An antibody Fv modelled against GroES

A tyrosine on a loop, between a lysine and an alanine, was the most distinctive residue of this site on GroES, the bacterial co-chaperonin that caps the GroEL folding chamber. However plausible they look, all structures and binding effects here were computed, and none was measured.

Target sequence: MMADKLNVTPLHDRVIVKPAPAEEKTSSGLIIPDTAKEKPQRGTVVAAGPGKKDEPVTVKEGDTVLYGKYAGTEIQIDGNDYLIMRESDILAIV

Starting Fv: VH: QVQLQQPGTELVNPGASLKMSCKTSGYTSIRSEIHWVKQTPGQGLEWIGAIDLKSGDISYSQKFKGKATLTTDTSSSTAYMQLSSLTSEDSAVYYCARPQSADQTYWGQGTSVTVSS VL: QIVLTQSPSSLAVSVGEKVTLSCKSSQSLFDLLELKNYLAWYQQKSGRSPKLLLHWASERASGVPDRFTGSGSGTDFTLTISSVKAEDLAVYYCQQHYDDLWTFGGGTKLEIK

Predicted starting complex, target first:
């Protein structure tokens, strides 16, 4: 999508995620432990930092990811709302 | 910055109902839950329930089912709580709160409700 | 339903003393998916709204002084104030938000002698 290019480059292990619309509900095949009480959230990576020395960020632009409900901080870029979080806040690539 | 505006004081008769507001400003589009908390005189915080301003999804504490009713007005970014069949036991301060991230929850200043005898 | 039990219910200390407050949960608050404890600590001064001090059991909220530290995991949690100041006069609550339901402990009232 041409609209997902950003003028913002995250630093280090920071990742910018666009949350999925509420109506996107698909089975991911991910096995969630019975003790996990909050449902993970789904979103698309729109920018990823370069990582640290010899530890590059593993997620890439375009990846669909799962993350915790309160992970990251809400930011607005060019009138659109995103979350900025650390890679460690991302639970899985799906 | 998210701000939650609540009326300061409500004086009501026993047996009546009271609908109180929590108007949020500095709205964010992703995290929109409003939680309600009762504090009785002295101290003690009791969770009443939560409502999502966007979806309208509601959760209630078991204790407050039948006592409290949560609603929203999405056009004005306002959450409401109605308390029914008021008694002196409902005299308390009622807070609304909005969790925004793990690091930040915004709180209203509280509505002091006094149920007269 | 998750029950949080705080102790002591109240205590009085002098400025500069170390204070340790306990919060025990009837169920584990450790989430195996996020690897986080869903426990927060709040400070409430008289006439004021609650203020978040710590989240995820041990992480200080923005602007919270270093003298406030949290520890524990699972069911047993501790708030420590390393050197109490007069401004720390307040009631301290632990709170869980596991599975979008909130529970508060009964509170610990901290008084300054």
């Amino acid at each position: 999508m041409m609209a997902d290019k950003l003028n913002v480059t995250p630093l280090h292990d920071r990742v910018i995620v666009k949350p999925a619309p509420a109506e996107e509900k698909t089975s991911s095949g991910l096995i969630i432990p019975d003790t996990a009480k909050e449902k993970p959230q789904r979103g698309t990576v729109v920018a990823a930092g370069p990582g640290k020395k010899d530890e590059p960020v593993t997620v890439k632009e375009g990846d669909t990811v799962l993350y915790g409900k309160y992970a990251g901080t809400e930011i607005q870029i060019d009138g659109n709302d995103y979350l900025i979080m650390r890679e460690s806040d991302i639970l899985a690539i799906v | 910055q998210v701000q939650l505006q609540q009326p300061g004081t409500e004086l009501v008769n026993p047996g009546a109902s009271l609908k109180m507001s929590c108007k949020t400003s500095g709205y964010t589009s992703i995290r929109s839950e409003i939680h309600w908390v009762k504090q009785t005189p002295g101290q003690g915080l009791e969770w009443i329930g939560a409502i999502d301003l966007k979806s309208g999804d509601i959760s209630y504490s078991q204790k407050f089912k039948g006592k409290a009713t949560l609603t929203t007005d999405t056009s004005s970014s306002t959450a409401y709580m109605q308390l029914s069949s008021l008694t002196s036991e409902d005299s308390a301060v009622y807070y609304c709160a909005r969790p925004q991230s793990a690091d930040q929850t915004y709180w209203g200043q509280g509505t002091s409700v006094t149920v007269s005898s | 339903q998750i029950v949080l039990t705080q102790s002591p219910s109240s205590l009085a200390v002098s400025v500069g003393e170390k204070v340790t407050l306990s919060c025990k949960s009837s169920q584990s608050l450790f989430d195996l998916l996020e690897l986080k404890n869903y426990l927060a600590w709040y400070q409430q001064k008289s006439g004021r709204s609650p203020k978040l001090l710590l989240h995820w059991a041990s992480e200080r909220a923005s602007g919270v002084p270093d003298r406030f530290t949290g520890s524990g995991s699972g069911t047993d949690f501790t708030l420590t104030i390393s050197s109490v100041k007069a401004e720390d006069l307040a009631v301290y609550y632990c709170q869980q938000h596991y599975d979008d339901l909130w529970t508060f402990g009964g509170g610990t009232k901290l008084e300054i002698k």

Numbering ran sequentially along each chain, and antibody residues are always marked heavy or light. In the starting model, that tyrosine, GroES Tyr70, lay against heavy Arg31 and heavy Pro99 and hydrogen-bonded to heavy Glu33. Heavy Ile30 covered a patch around target Pro19 and Leu83, while the light chain met the loop around target Lys37. Each mutant was built on the best design so far, the template, and compared with it.

Changing light aspartate 100 to threonine left the ranking about the same. The aspartate had formed a salt bridge with target Lys69 but sat near the like charge of target Glu38. Threonine gave up both and made a backbone hydrogen bond with target Ala36, so the effects may have cancelled. The aspartate stayed.

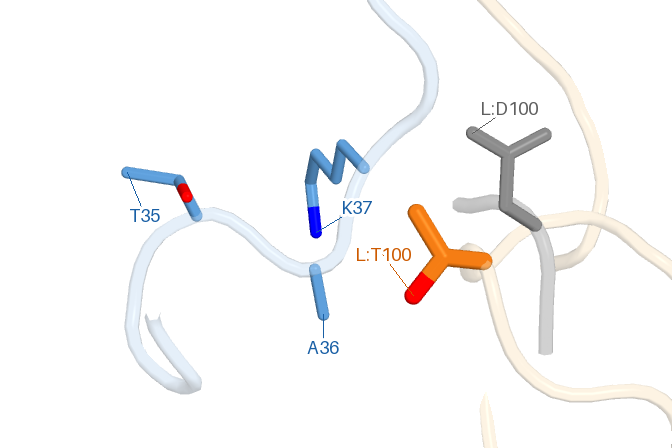
Light aspartate 100 to threonine near target Thr35, Ala36 and Lys37, with the old binder laid onto the new pose, the old side chain gray, the new orange and the target blue. Only one of the repeated predictions is pictured each time, with dashes for its possible hydrogen bonds; some don't hold up in repeat predictions, and the text doesn't count them.

Light leucine 101 to phenylalanine was predicted to be harmless, but was not kept. Neither side chain made steady contact with GroES.

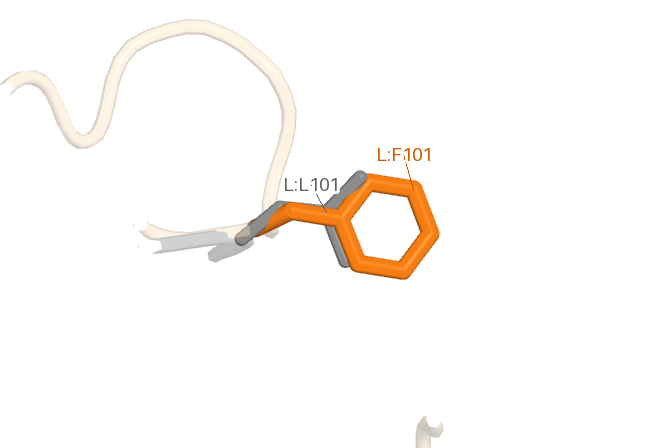
Light leucine 101 to phenylalanine, with no target residue close enough to draw.

Heavy serine 101 to tyrosine was strongly disfavored by the calculation. The serine had only grazed target Tyr70 and Gly72, and the mutant could not be placed reliably. There may have been no room for a ring, though so uncertain a model could not establish that.

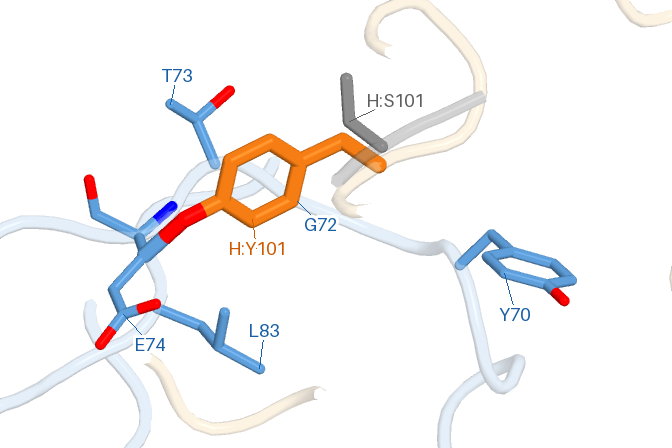
Heavy serine 101 to tyrosine, with target Tyr70, Gly72 and Glu74.

With light tyrosine 98 to phenylalanine, predicted affinity hardly moved, and the template stood. The ring still rested on target Lys37, but the hydrogen bond to the target Thr35 backbone went, suggesting that the hydroxyl contributed little. Light Asp31 also took over from light Asp99 in touching that lysine.

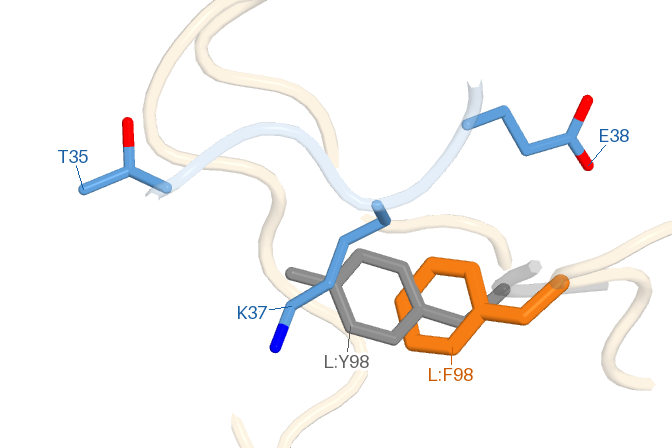
Light tyrosine 98 to phenylalanine beside target Thr35, Lys37 and Glu38.

The replacement of heavy threonine 28 to glycine gave a predicted gain and entered the template. Threonine had made no steady contact, and glycine only brushed target Glu74 and Asp81. Next door, however, heavy Ser29 traded a hydrogen bond to target Glu74 for one from its backbone to target Asp81. Glycine allows backbone angles that other residues resist, which may have let CDR-H1 settle against the target strands.

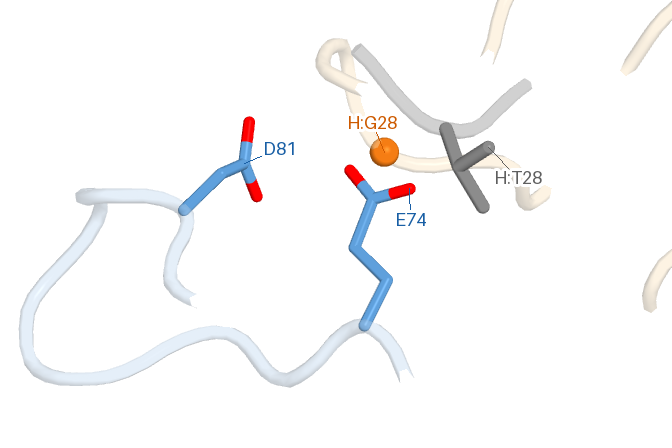
Heavy threonine 28 to glycine near target Glu74 and Asp81.

A mutant combining heavy arginine 31 to phenylalanine with light leucine 32 to arginine ranked lower. Heavy Arg31 had hydrogen-bonded to the backbone of target Lys69, Ala71 and Gly72. Phenylalanine still lay against target Tyr70 and Leu83, but its ring had no donors for those bonds. That seemed the likelier cause, since light position 32 had no lasting contact in either form, but the replacements were not separated.

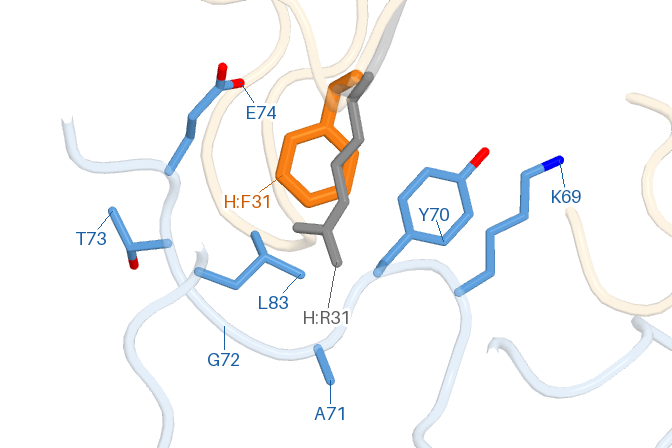
Heavy arginine 31 to phenylalanine, with target Lys69 through Glu74 and Leu83.

Heavy isoleucine 30 to glutamate, together with light aspartate 100 to isoleucine, produced a large predicted loss. Heavy Ile30 had nestled among target Pro19, Glu74, Asp81, Tyr82 and Leu83. Glutamate kept only the proline contact and the backbone bond to target Glu74, and brought a negative charge to an already acidic patch. Light Ile100, meanwhile, could not make the salt bridge to target Lys69. Threonine had shed that bridge harmlessly, so suspicion fell on the heavy replacement, without proof.

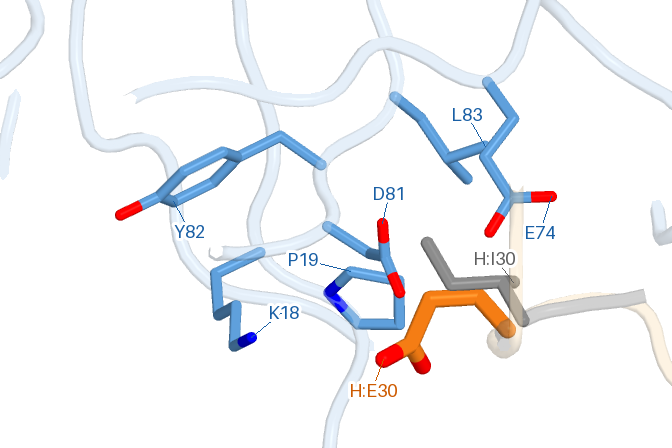
Heavy isoleucine 30 to glutamate among target Pro19, Glu74, Asp81, Tyr82 and Leu83.

The calculation was indifferent to light aspartate 99 to asparagine, which was not retained. The aspartate had skimmed target Thr35, Lys37 and Glu38, and the asparagine's new backbone hydrogen bond to that glutamate brought no evident benefit.

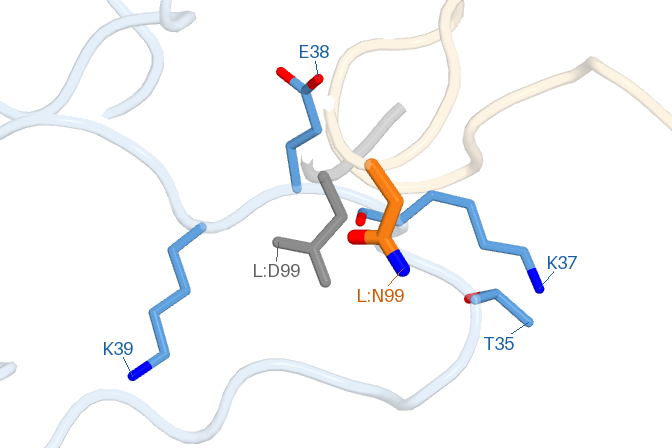
Light aspartate 99 to asparagine near target Thr35, Lys37 and Glu38.

Pairing heavy alanine 102 to valine with light tyrosine 38 to phenylalanine was predicted to be helpful, and both were carried forward. Valine preserved the backbone-to-backbone hydrogen bond with target Tyr70 and added packing against that residue. Light Phe38 leaned on target Glu38 as the tyrosine had. Elsewhere, heavy Arg31 gained a bond to the target Tyr70 backbone, and light Leu33 came against target Pro40. Better enclosure of target Tyr70 was a reasonable explanation, although neither replacement was tested alone.

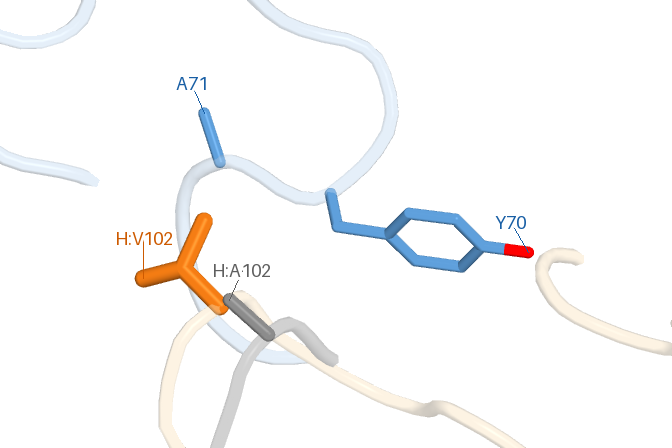
Heavy alanine 102 to valine beside target Tyr70 and Ala71.

The mutant carrying light leucine 32 to serine and light leucine 101 to isoleucine ranked higher and became the template. Neither new residue touched GroES steadily, and of the old pair only light Leu101 had a glancing contact, with target Asp34. Nearby, light Asp31 gained a salt bridge to target Lys37, and light Tyr98 a backbone bond with target Glu38. The effect was perhaps indirect, through loop shape, and could not be assigned to either replacement.

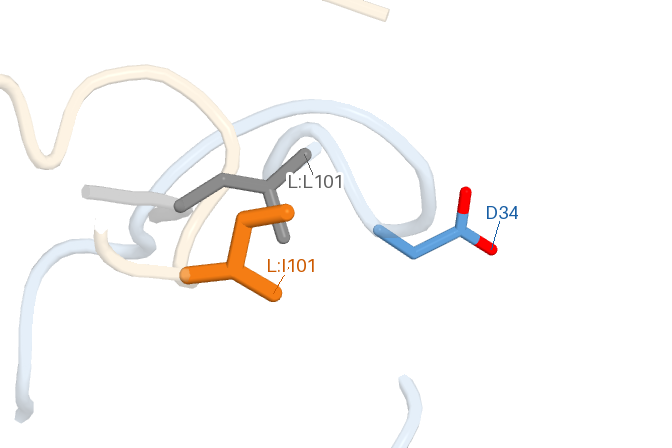
Light leucine 101 to isoleucine, with target Asp34.

Heavy glycine 28 to serine lowered predicted affinity. Serine only brushed target Glu74, and heavy Ser29 lost its backbone bond to target Asp81. New contacts from heavy Tyr27 to target Gln76 and Asp81 apparently did not compensate. With both serine and threonine lacking that backbone bond, the loop seemed to need glycine's freedom to form it.

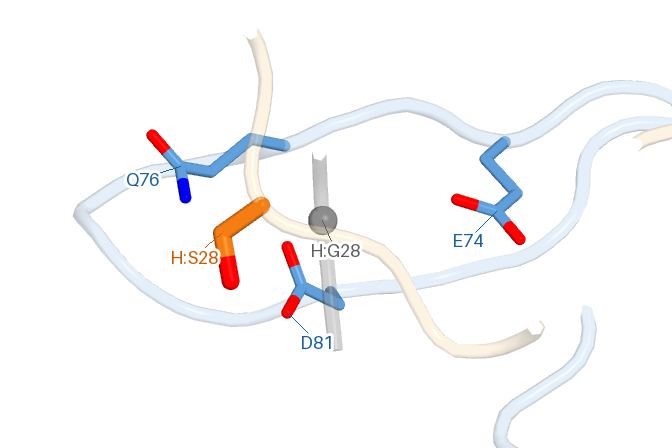
Heavy glycine 28 to serine near target Glu74, Gln76 and Asp81.

Light glutamate 34 to valine was disfavored by the calculation. Valine kept the contact with target Leu91 and removed a like charge near target Glu38, so the local contacts did not explain the result. The cost may have arisen elsewhere: light Asp31 exchanged its salt bridge to target Lys37 for other contacts on that loop, and hydrogen bonds from light His97 to target Glu38 and from the heavy Arg31 backbone to target Glu74 disappeared.

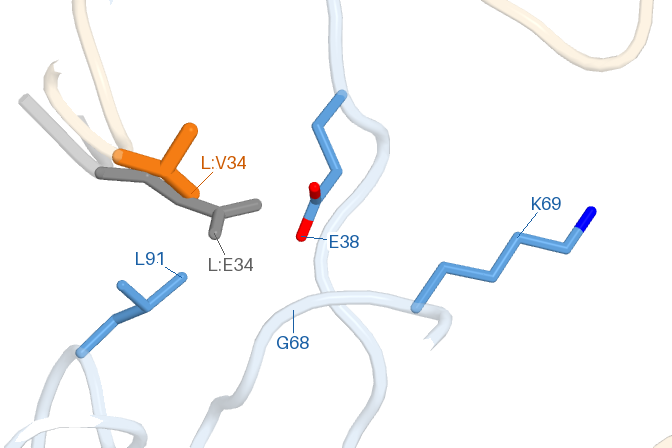
Light glutamate 34 to valine, with target Glu38, Gly68, Lys69 and Leu91.

Heavy valine 102 to arginine ranked about level with the template, so valine remained. Arginine retained the backbone bond and packing with target Tyr70, adding a salt bridge to target Glu38 and a bond to the target Lys69 backbone. The price of desolvating and ordering a long, charged side chain may have offset those additions.

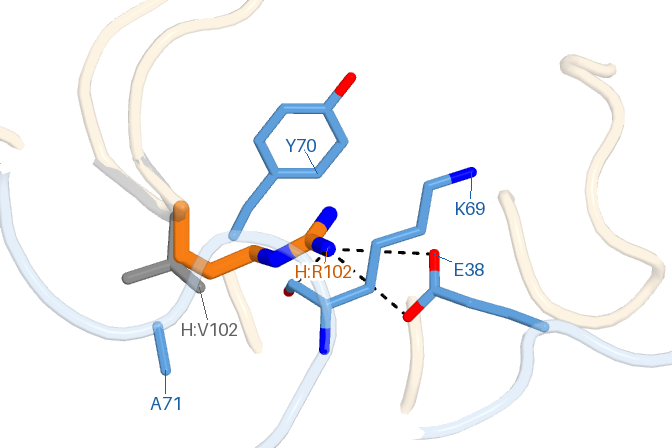
Heavy valine 102 to arginine near target Glu38, Lys69 and Tyr70.

For heavy valine 102 to proline, predicted affinity was far lower. Proline still touched target Tyr70, but the backbone hydrogen bond shared by alanine, valine and arginine was gone. Its lack of an amide hydrogen probably accounted for this, and its rigid ring may also have strained the loop.

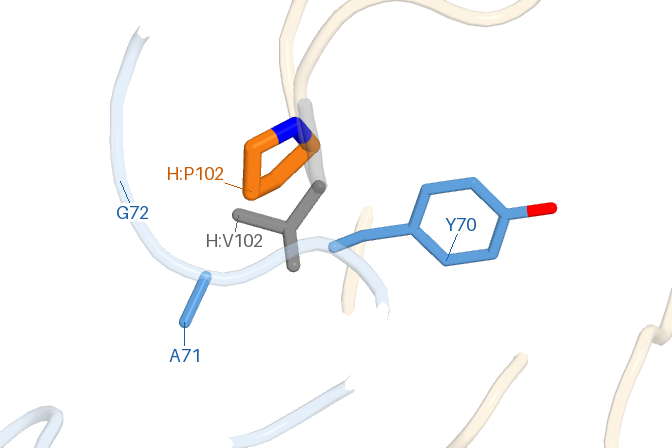
Heavy valine 102 to proline beside target Tyr70, Ala71 and Gly72.

Changing heavy serine 29 to phenylalanine was predicted to be very harmful. The backbone bond to target Glu74 survived, but both side-chain and backbone bonding to target Asp81 were lost. Contacts shifted as far away as the light chain, where Asp31 lost its salt bridge to target Lys37, suggesting that the bulky ring disturbed the seating of the whole Fv.

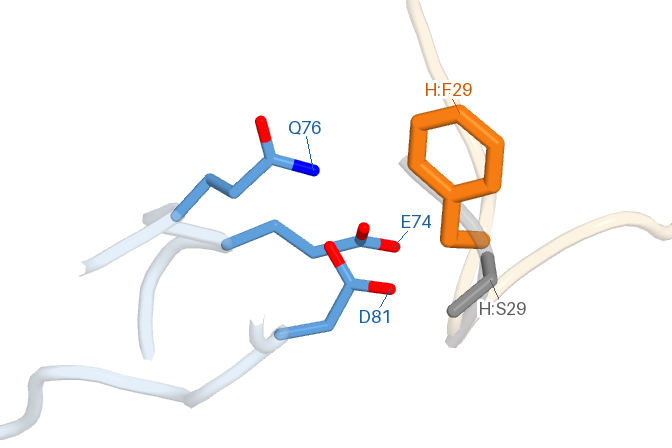
Heavy serine 29 to phenylalanine, with target Glu74, Gln76 and Asp81.

Heavy arginine 31 to aspartate ranked far lower. Arginine had bonded along the target backbone from Lys69 to Gly72 while lying against target Tyr70 and Leu83. The mutant gave no trustworthy binding geometry, but aspartate, like phenylalanine, presumably could not supply the donors that this loop accepted.

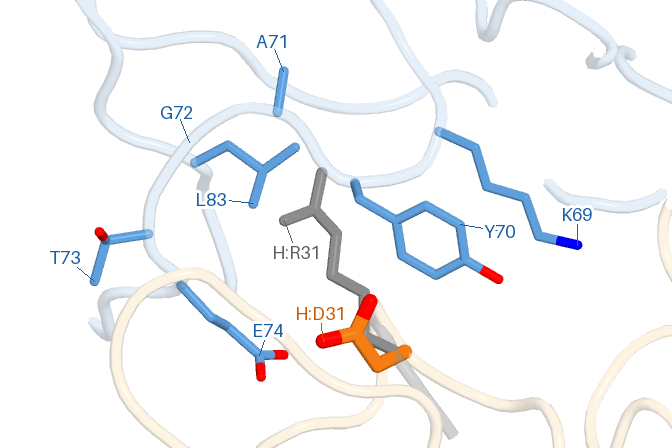
Heavy arginine 31 to aspartate, with target Lys69 through Glu74 and Leu83.

The best design thus carried heavy Gly28 and Val102 with light Ser32, Phe38 and Ile101. It ranked far higher than the start, and its interface was predicted with confidence.

Final Fv: VH: QVQLQQPGTELVNPGASLKMSCKTSGYGSIRSEIHWVKQTPGQGLEWIGAIDLKSGDISYSQKFKGKATLTTDTSSSTAYMQLSSLTSEDSAVYYCARPQSVDQTYWGQGTSVTVSS VL: QIVLTQSPSSLAVSVGEKVTLSCKSSQSLFDSLELKNFLAWYQQKSGRSPKLLLHWASERASGVPDRFTGSGSGTDFTLTISSVKAEDLAVYYCQQHYDDIWTFGGGTKLEIK

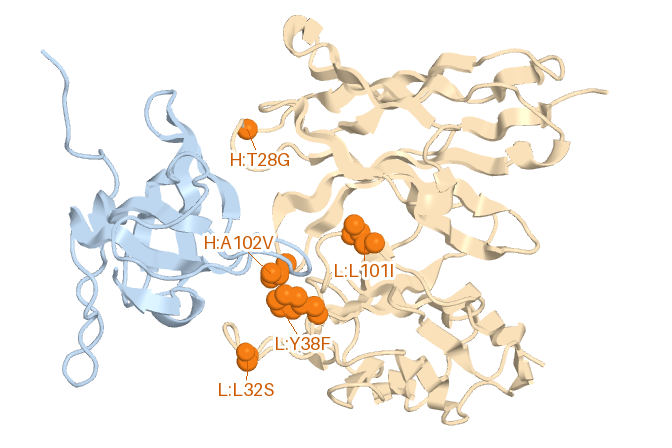
The whole final complex, with GroES pale blue, the Fv pale orange and side chains that differ from the start as orange spheres.

Taken together, the predictions favored a binder that gripped the target Tyr70 loop by its backbone as well as its side chains. That meant arginine at heavy 31 and, at heavy 102, a residue with a free backbone amide and enough side chain to pack, such as valine or arginine. Heavy Glu33 and Pro99 completed that grip but were never varied. Against target Glu74, Asp81 and Leu83, the preference was for flexible glycine at heavy 28, small, hydrogen-bonding serine at heavy 29 and probably hydrophobic isoleucine at heavy 30. On the light chain, the favored models kept Glu34, set Asp31, His97 and Tyr98 against target Lys37 and Glu38, and tolerated modest changes at light 98 to 101. The replacements to avoid, by these predictions, were aromatic rings at heavy 29 or 101, proline at heavy 102, valine at light 34, and an acid at heavy 31 or, less certainly, heavy 30.